# Reading a minibinder interface on a nuclear transport factor 2 family protein

A tyrosine on a beta strand stands out in this binding site, offering both an aromatic face and a hydrogen-bonding hydroxyl. Around it lie hydrophobic loop residues and a helix rich in positive charge. The target is a nuclear transport factor 2 family protein from Pseudomonadota, and the binder is a helical protein of 70 residues.

Target sequence: MTVDFDVVLKAFTDAVEAGDGEALAALFTPDGVYHGFYGASAGRHAIARMLEEEFWGHAEGFRWQMLDPVCDGEIGYARYLFSYDSKLPGVQGRTVLFDGMSQFTFEGNLIACYREQFNTGMAMAQLDFAPDRIAKHLKRRAAALKESSS

Starting binder: ETAEAAYERLKARAERTKERRRAKGKPSEVDRKVEKALELYLKEGKFLGLSAEDIAEILQEIVEEYEALE

The two are predicted to dock like this:
């Protein structure tokens, strides 16, 4: 079964925007992996919990717009715009917006691996995190990348 | 230590301050705000991919500020 990337992308963003962990997880292979902002969620159960616990409860108004999709049937890419309204003290209701790039790998019609590239420092700046905190976070991400590539 | 373990440890620390404040008759509004702040910063920090150490430091700062109001 070949993937219809536009259909997958719509189902993917609809599930995230709805907080529907089971709908998101159903798009993945049973052993599929979601590499998100904070790390990896492996398997459908973990993916469902990630969406319901990591996205919902801290913010609202999630919107995910996929742009310029390209897929060869085995690997797909799209740019995205992602936004939410923060519940954090001091910035309640403030809209956070950042962009990124999503990578999907497929086994048949199902996602085997989701990865993305993004700049969480932009989100932290919009949420008024202290500059030293933002710098520390980015330094730790850089260190982790160096460790994993050696 | 995981971010969740740090949250539970610091939540417990805040609960002890809440109990002492209640015994002194202090207003409960700030207590509820602190409890919510700990939860929200844990969730936001995890969402943004902050390390467990960063999250623990943020939550500890909240609790320390709260203890100063005791």
């Amino acid at each position: 079964m070949t993937v219809d990337f536009d259909v997958v992308l719509k189902a993917f963003t609809d599930a995230v925007e709805a907080g529907d962990g089971e709908a998101l997880a159903a798009l993945f292979t049973p052993d599929g992996v979601y590499h998100g902002f904070y790390g990896a969620s492996a398997g459908r159960h973990a993916i469902a919990r990630m969406l319901e616990e990591e996205f919902w409860g801290h913010a609202e108004g999630f919107r995910w717009q996929m742009l310029d999709p390209v897929c060869d049937g085995e690997i797909g890419y799209a740019r995205y715009l992602f936004s939410y309204d923060s519940k954090l003290p001091g910035v309640q209701g403030r809209t956070v917006l950042f962009d990124g790039m999503s990578q999907f790998t497929f086994e048949g019609n199902l996602i085997a691996c989701y990865r993305e590239q993004f700049n969480t420092g932009m989100a932290m700046a919009q949420l008024d995190f202290a500059p030293d905190r933002i710098a520390k976070h980015l330094k730790r991400r850089a260190a982790a990348l160096k460790e994993s590539s050696s | 230590e995981t971010a969740e373990a740090a949250y539970e440890r610091l939540k417990a620390r805040a609960e002890r301050t809440k109990e002492r404040r209640r015994a002194k008759g202090k207003p409960s509004e700030v207590d509820r705000k602190v409890e919510k702040a700990l939860e929200l910063y844990l969730k936001e920090g995890k969402f943004l991919g902050l390390s467990a150490e960063d999250i623990a430091e943020i939550l500890q700062e909240i609790v320390e500020e709260y203890e100063a109001l005791e």

All structures and binding changes here come from computer prediction, with no laboratory measurement. Each round alters the template, the best design so far, and is compared with it.

## Round 1

Changing glutamate 57 to leucine, in the binder's third helix, gives a poorer predicted binder. Glu57 forms salt bridges with the target's Arg133 and Lys136, whereas uncharged leucine only grazes Arg133. The binder's Asp54 also loses its bridge to Arg133. Weaker charge pairing probably explains the result, and the template stays.

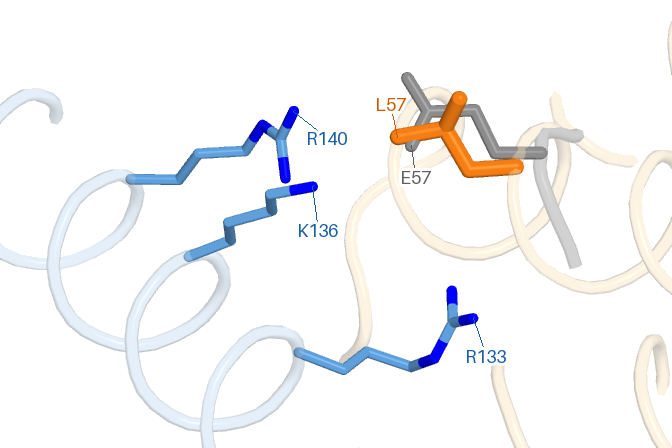
Glutamate 57 to leucine near Arg133, Lys136 and Arg140, with the old side chain gray, the new one orange and target residues blue. Here and below, any dashes link polar atoms that lie close in one sampled model; the discussion ignores those that don't recur across predictions.

## Round 2

With leucine 40 to lysine in helix 2 and aspartate 54 to glutamate in helix 3, the design is predicted to bind worse. Position 40 leaves the target's Lys87 for Leu88, Val91 and the Leu127 backbone. The longer acid at 54 hydrogen-bonds to the target's His137 but loses its salt bridges to Arg133 and Arg140. Either substitution could be responsible, and neither is kept.

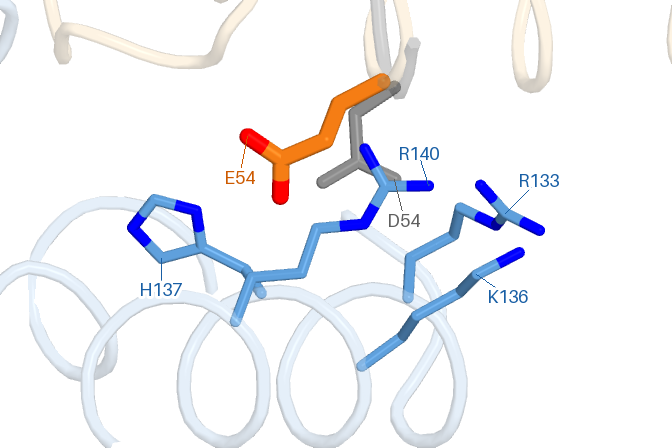
Aspartate 54 to glutamate beside the target's Arg133, Lys136, His137 and Arg140.

## Round 3

Substituting tyrosine 41 to arginine in helix 2 yields what is expected to be a weaker binder. The tyrosine lies against the target's Leu88, Pro89 and Phe129, while arginine retains only Leu88. The binder's Glu44 also loses hydrogen bonds to His58 and Tyr84. A broad ring seems to cover this nonpolar patch better, so Tyr41 remains.

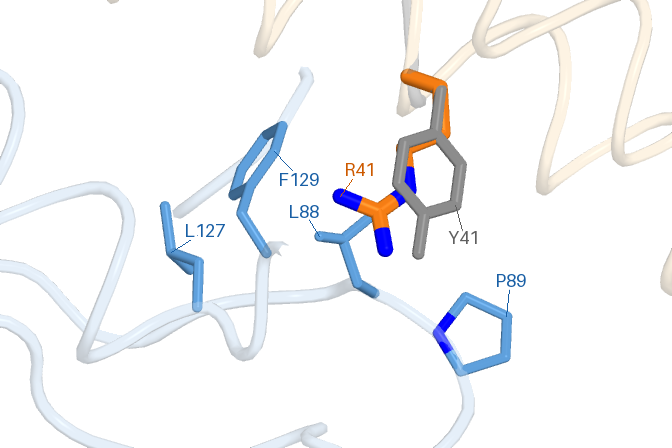
Tyrosine 41 to arginine among the target's Leu88, Pro89, Leu127 and Phe129.

## Round 4

The substitution glutamate 57 to tyrosine is predicted to bind far worse. The variant cannot be placed reliably on the target, so its contacts are unknown. Like leucine, tyrosine lacks the charge that pairs with the target's Arg133 and Lys136, a plausible reason for the decline. The template is unchanged.

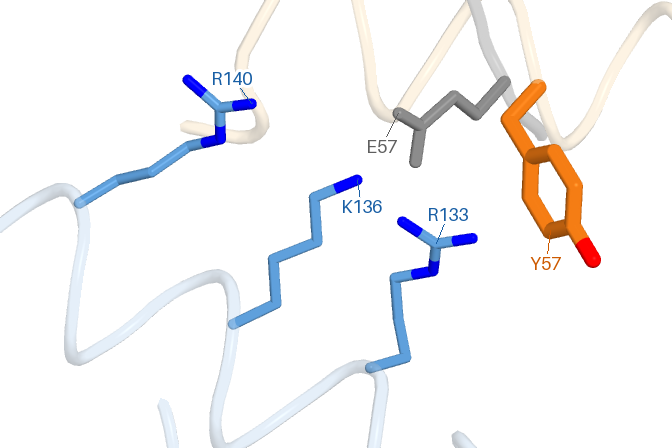
Glutamate 57 to tyrosine with the target's Arg133, Lys136 and Arg140.

## Round 5

Taking glutamate 44 to arginine, in helix 2, makes a much poorer predicted binder. In the template, Glu44 hydrogen-bonds to the target's His58 and Tyr84 and rests against Leu88 and Leu127. The variant has no dependable binding geometry. Arginine is longer and donates hydrogen bonds where glutamate accepts them, so it presumably cannot fill this role and is set aside.

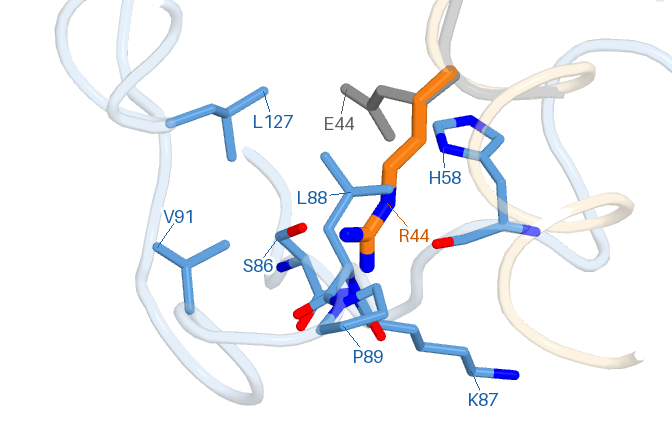
Glutamate 44 to arginine, laid onto the template's pose near the target's His58, Ser86, Leu88 and Leu127.

## Round 6

Together, lysine 43 to glutamine and glutamate 44 to valine are expected to make a much weaker binder. Lys43, in helix 2, normally touches the target's Gly57 and His58, but this variant's placement is uncertain. Valine's side chain cannot make Glu44's hydrogen bonds, though the paired change prevents assigning blame. Both are dropped.

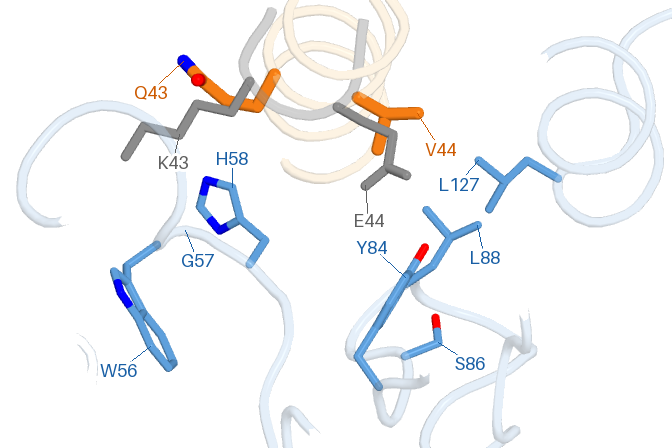
Lysine 43 to glutamine and glutamate 44 to valine near the target's Gly57, His58, Tyr84 and Leu88.

## Round 7

Changing leucine 50 to glutamate, in the loop between helices 2 and 3, leaves a design predicted to bind much worse. Leu50 nestles against the target's Met124 and His137, and no trustworthy complex emerges for the variant. Pressing a charge against methionine likely costs hydration without offering much in return. Leu50 stays.

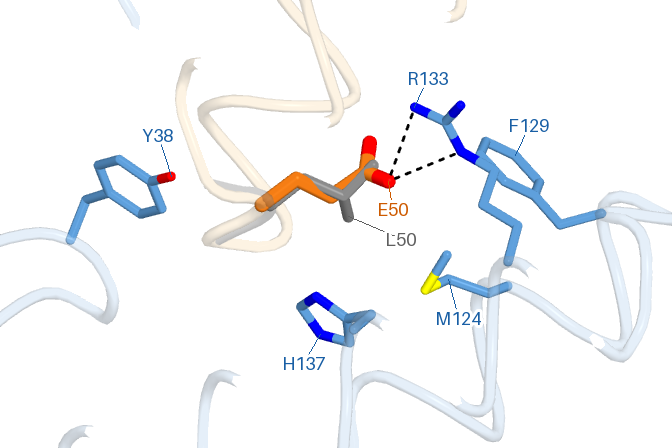
Leucine 50 to glutamate beside the target's Tyr38, Met124, Phe129 and His137.

## Round 8

The substitution leucine 48 to isoleucine, at the end of helix 2, gives a better predicted binder. Leucine brushes many target residues, whereas isoleucine settles against Tyr84 and Ala123. The binder's Glu44 also trades its His58 hydrogen bond for bonds to Ser86 and the Lys87 backbone.

The two side chains have the same size and differ in branching, so a better fit of shape is the likely cause. This design becomes the template.

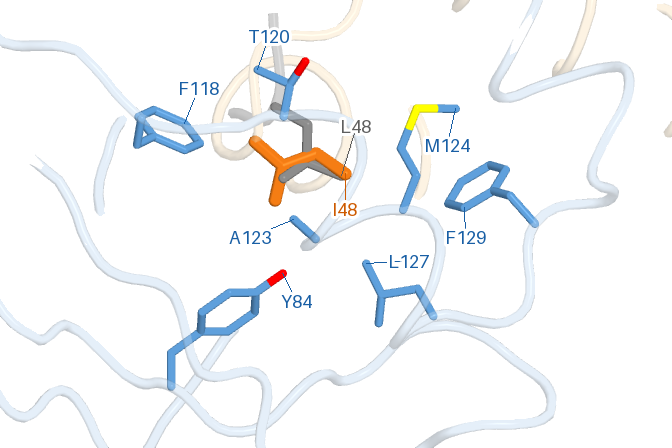
Leucine 48 to isoleucine among the target's Tyr84, Thr120, Ala123, Met124 and Leu127.

## Round 9

With glutamate 44 to lysine, the new template turns into a far poorer predicted binder. Glu44 now hydrogen-bonds to the target's Tyr84, Ser86 and Lys87 backbone, while the variant finds no convincing position. As with arginine, a positive donor appears unable to stand in for the carboxylate. Glu44 is retained.

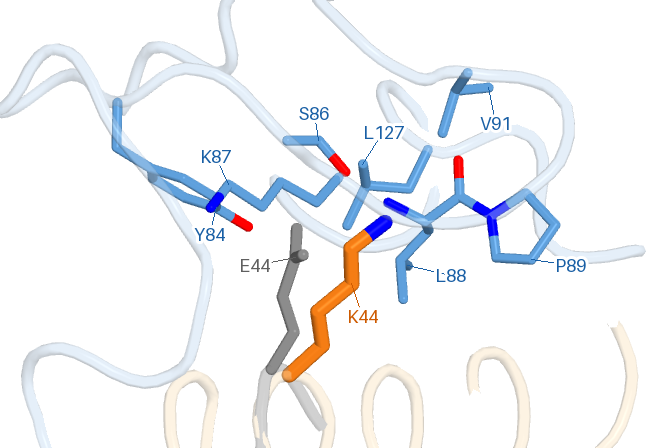
Glutamate 44 to lysine, laid onto the template's pose beside the target's Tyr84, Ser86, Lys87 and Leu88.

## Round 10

Combining glutamate 44 to glutamine with phenylalanine 47 to tyrosine is expected to give a far weaker binder. Phe47, in helix 2, sits among the target's Phe55, Phe62, Phe82 and Tyr84. The variant's arrangement is too uncertain to read. Neutralizing Glu44 could hurt, as could adding a hydroxyl to this aromatic pocket, and neither substitution carries forward.

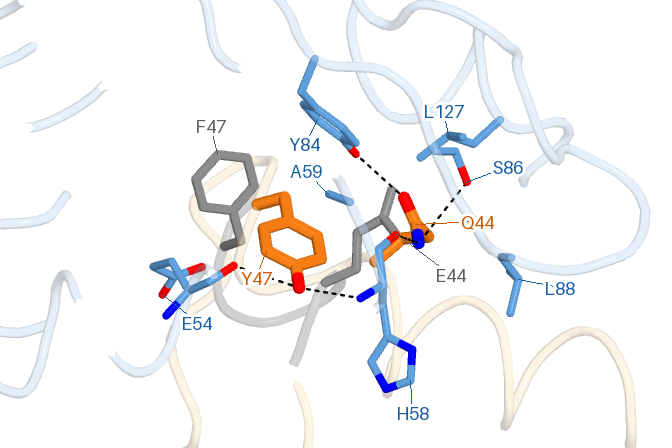
Glutamate 44 to glutamine and phenylalanine 47 to tyrosine near the target's His58, Ala59, Tyr84 and Ser86.

## Round 11

On this template, glutamate 57 to leucine is predicted to bind far worse. Glu57 now bridges to the target's Arg140 as well as Arg133 and Lys136, and leucine keeps only a faint contact with Arg140. The fuller charge network may explain why the penalty exceeds that in round 1. The template holds.

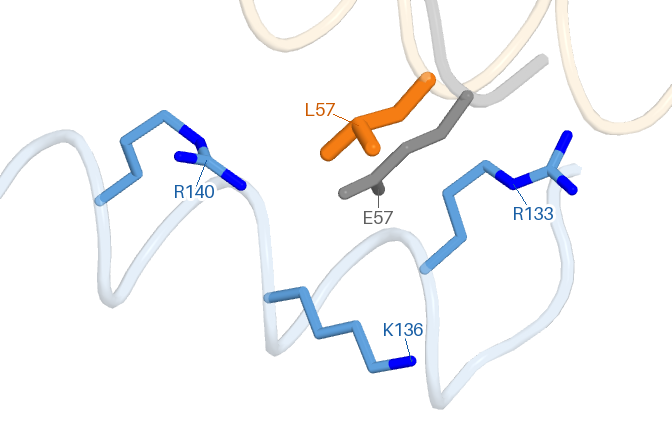
Glutamate 57 to leucine facing the target's Arg133, Lys136 and Arg140.

## Round 12

The pair glutamate 44 to alanine and glutamate 57 to histidine produces a much poorer predicted binder. The binder shifts on the target, with Ala44 meeting Leu127 and Phe129 and His57 hydrogen-bonding to Arg140. Its Tyr41 also leaves the target's Leu88 and Pro89. These new contacts apparently cannot replace both acidic anchors, whose separate shares are unresolved. The pair is discarded.

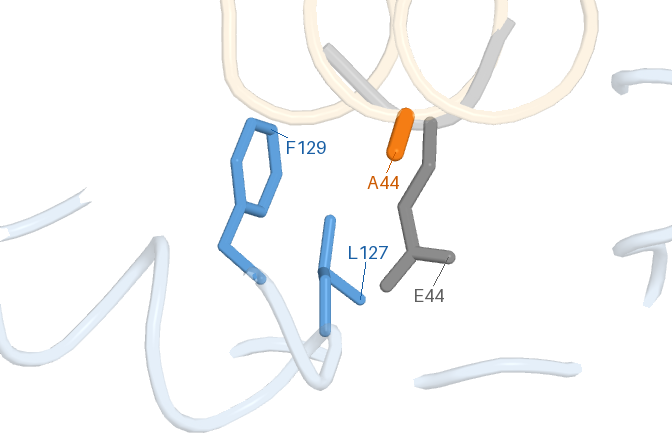
Glutamate 44 to alanine near the target's Leu127 and Phe129, with the old binder laid onto the new pose.

## Round 13

Changing tyrosine 41 to valine is expected to make a weaker binder. Valine just skims the target's Leu88 and misses Pro89 and Phe129. Taken with round 3, this suggests that the patch needs the ring's breadth, which neither a flexible chain nor a small hydrophobe supplies. Tyr41 stays.

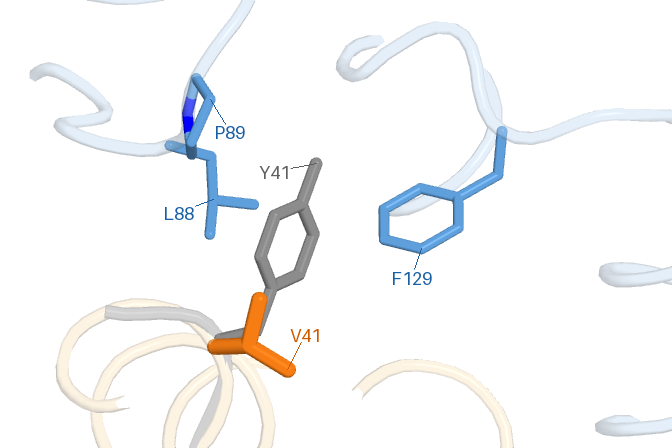
Tyrosine 41 to valine against the target's Leu88, Pro89 and Phe129.

## Round 14

With aspartate 54 to tryptophan, the design is predicted to bind much worse. Asp54 hydrogen-bonds to the target's His137 and forms a salt bridge with Arg140. Tryptophan instead leans on Met124, Phe129 and Arg133, and the binder's Ile58 loses contact with Arg133. The added nonpolar surface seems a poor exchange for those polar bonds, so it is not adopted.

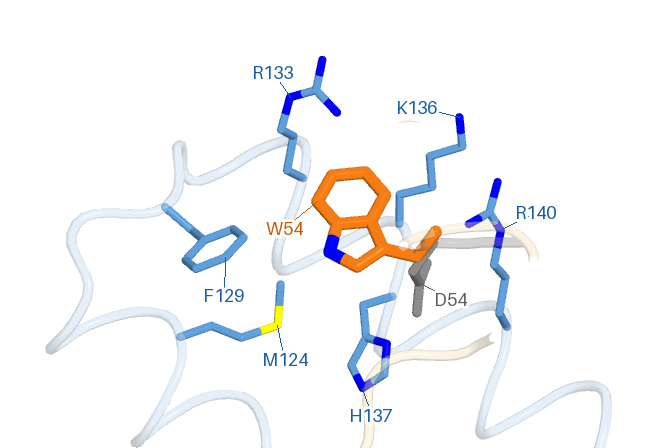
Aspartate 54 to tryptophan among the target's Met124, Phe129, Arg133, His137 and Arg140.

## Round 15

Making glycine 45 to leucine in helix 2 and glycine 49 to lysine in the following loop gives a design predicted to bind better. Neither glycine makes firm contact, but Leu45 reaches the target's Phe129, and Lys49 lies along Phe37 and Phe118. Lys49 also hydrogen-bonds to Tyr38 through its backbone and takes over the salt bridge to the target's Glu54 from the binder's Lys46.

Both side chains plausibly fill unused space, though their contributions cannot be separated. Both enter the template.

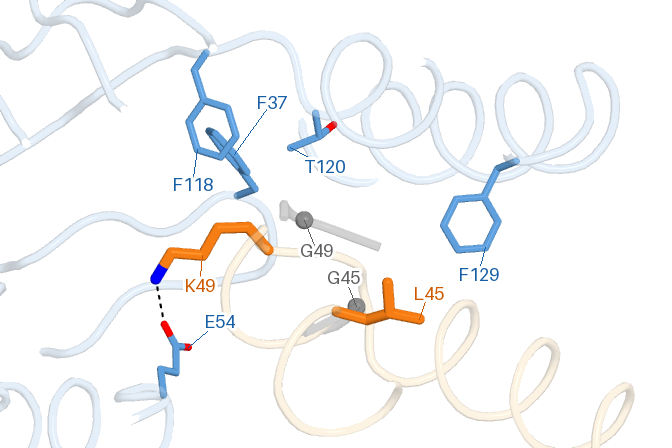
Glycine 45 to leucine and glycine 49 to lysine with the target's Phe37, Glu54, Phe118 and Phe129.

## Round 16

The combination of phenylalanine 47 to methionine and aspartate 54 to asparagine is a far poorer predicted binder. Methionine stays in the target's aromatic pocket, losing Phe62 but gaining Phe55 and Ala59. Asn54 loses His137 and holds Arg140 by a hydrogen bond in place of a salt bridge. The binder's Lys49 also loses its bridge to the target's Glu54. The missing ring, the missing charge or both may matter, and the template stands.

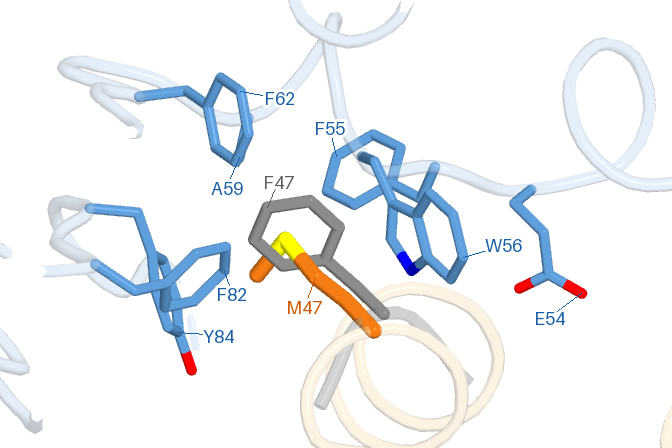
Phenylalanine 47 to methionine among the target's Phe55, Trp56, Phe62, Phe82 and Tyr84.

## Round 17

On the current template, glutamate 44 to lysine is expected to give a much weaker binder. Glu44 keeps its hydrogen bonds to the target's Tyr84, Ser86 and Lys87 backbone and also touches Trp56. The lysine variant again cannot be positioned with confidence, suggesting that the added contacts elsewhere do not compensate. It is dropped.

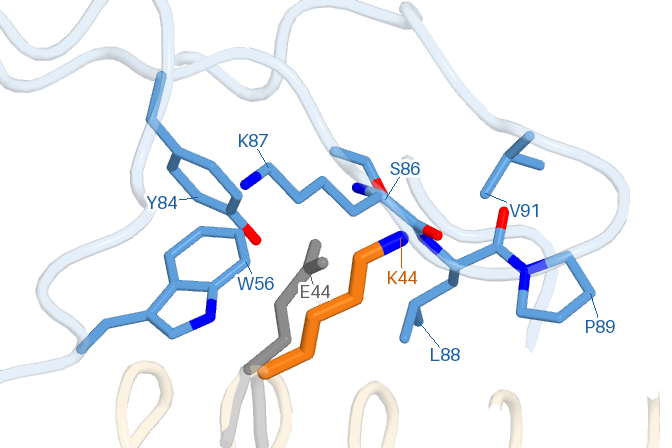
Glutamate 44 to lysine, laid onto the template's pose near the target's Trp56, Tyr84, Ser86 and Lys87.

## Round 18

With glutamate 4 to arginine, in helix 1, the design is predicted to bind about the same. Glu4 only brushes the target's Glu53, and arginine makes no lasting contact. This position seems too peripheral for its charge to matter, so the template is kept.

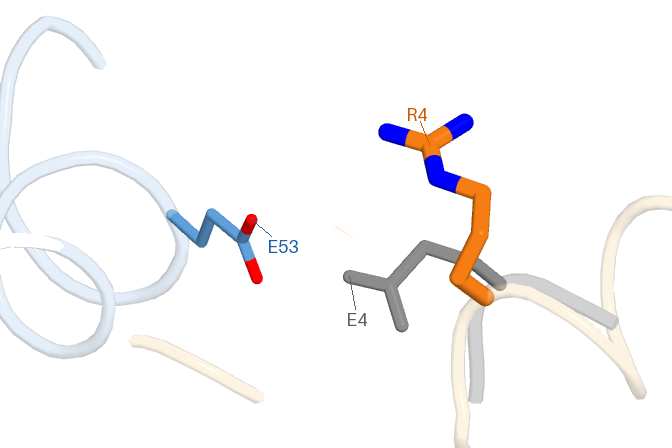
Glutamate 4 to arginine near the target's Glu53.

## The resulting design

The best design is the round 15 template, carrying leucine 48 to isoleucine, glycine 45 to leucine and glycine 49 to lysine. It is predicted to bind far better than the start, with a confidently modelled interface.

Final binder: ETAEAAYERLKARAERTKERRRAKGKPSEVDRKVEKALELYLKELKFIKLSAEDIAEILQEIVEEYEALE

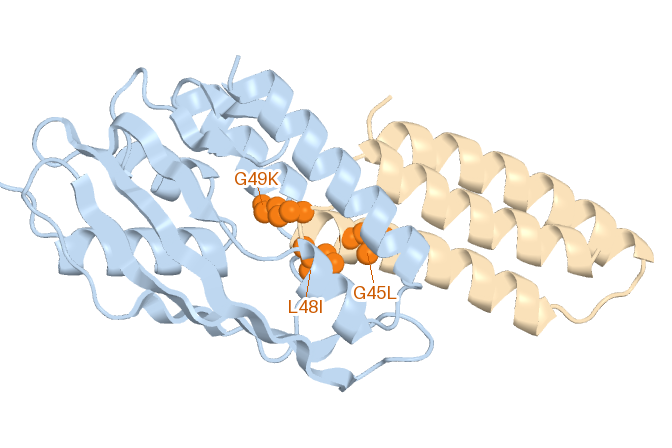
The whole complex, with the target pale blue, the binder pale orange and side chains that differ from the start as orange spheres.

## What this target wants

The predictions favor acidic anchors at binder positions 44, 54 and 57. Glu44 hydrogen-bonds to the target's Tyr84, Ser86 and Lys87 backbone, while Asp54 and Glu57 face its basic helix, around Arg133, Lys136, His137 and Arg140.

They also favor well-fitted nonpolar side chains: Tyr41 across the target's Leu88, Pro89 and Phe129, Ile48 against Tyr84 and Ala123, and Leu50 against Met124. Phe47 occupies the aromatic pocket, although it is never varied alone. Leu45 and Lys49 are favored as a pair, reaching the target's phenylalanines and its Glu54.

The changes to avoid, by these predictions, are a positive charge at 44, an uncharged replacement at 57, a bulky ring at 54, an acid at 50 and loss of the ring at 41.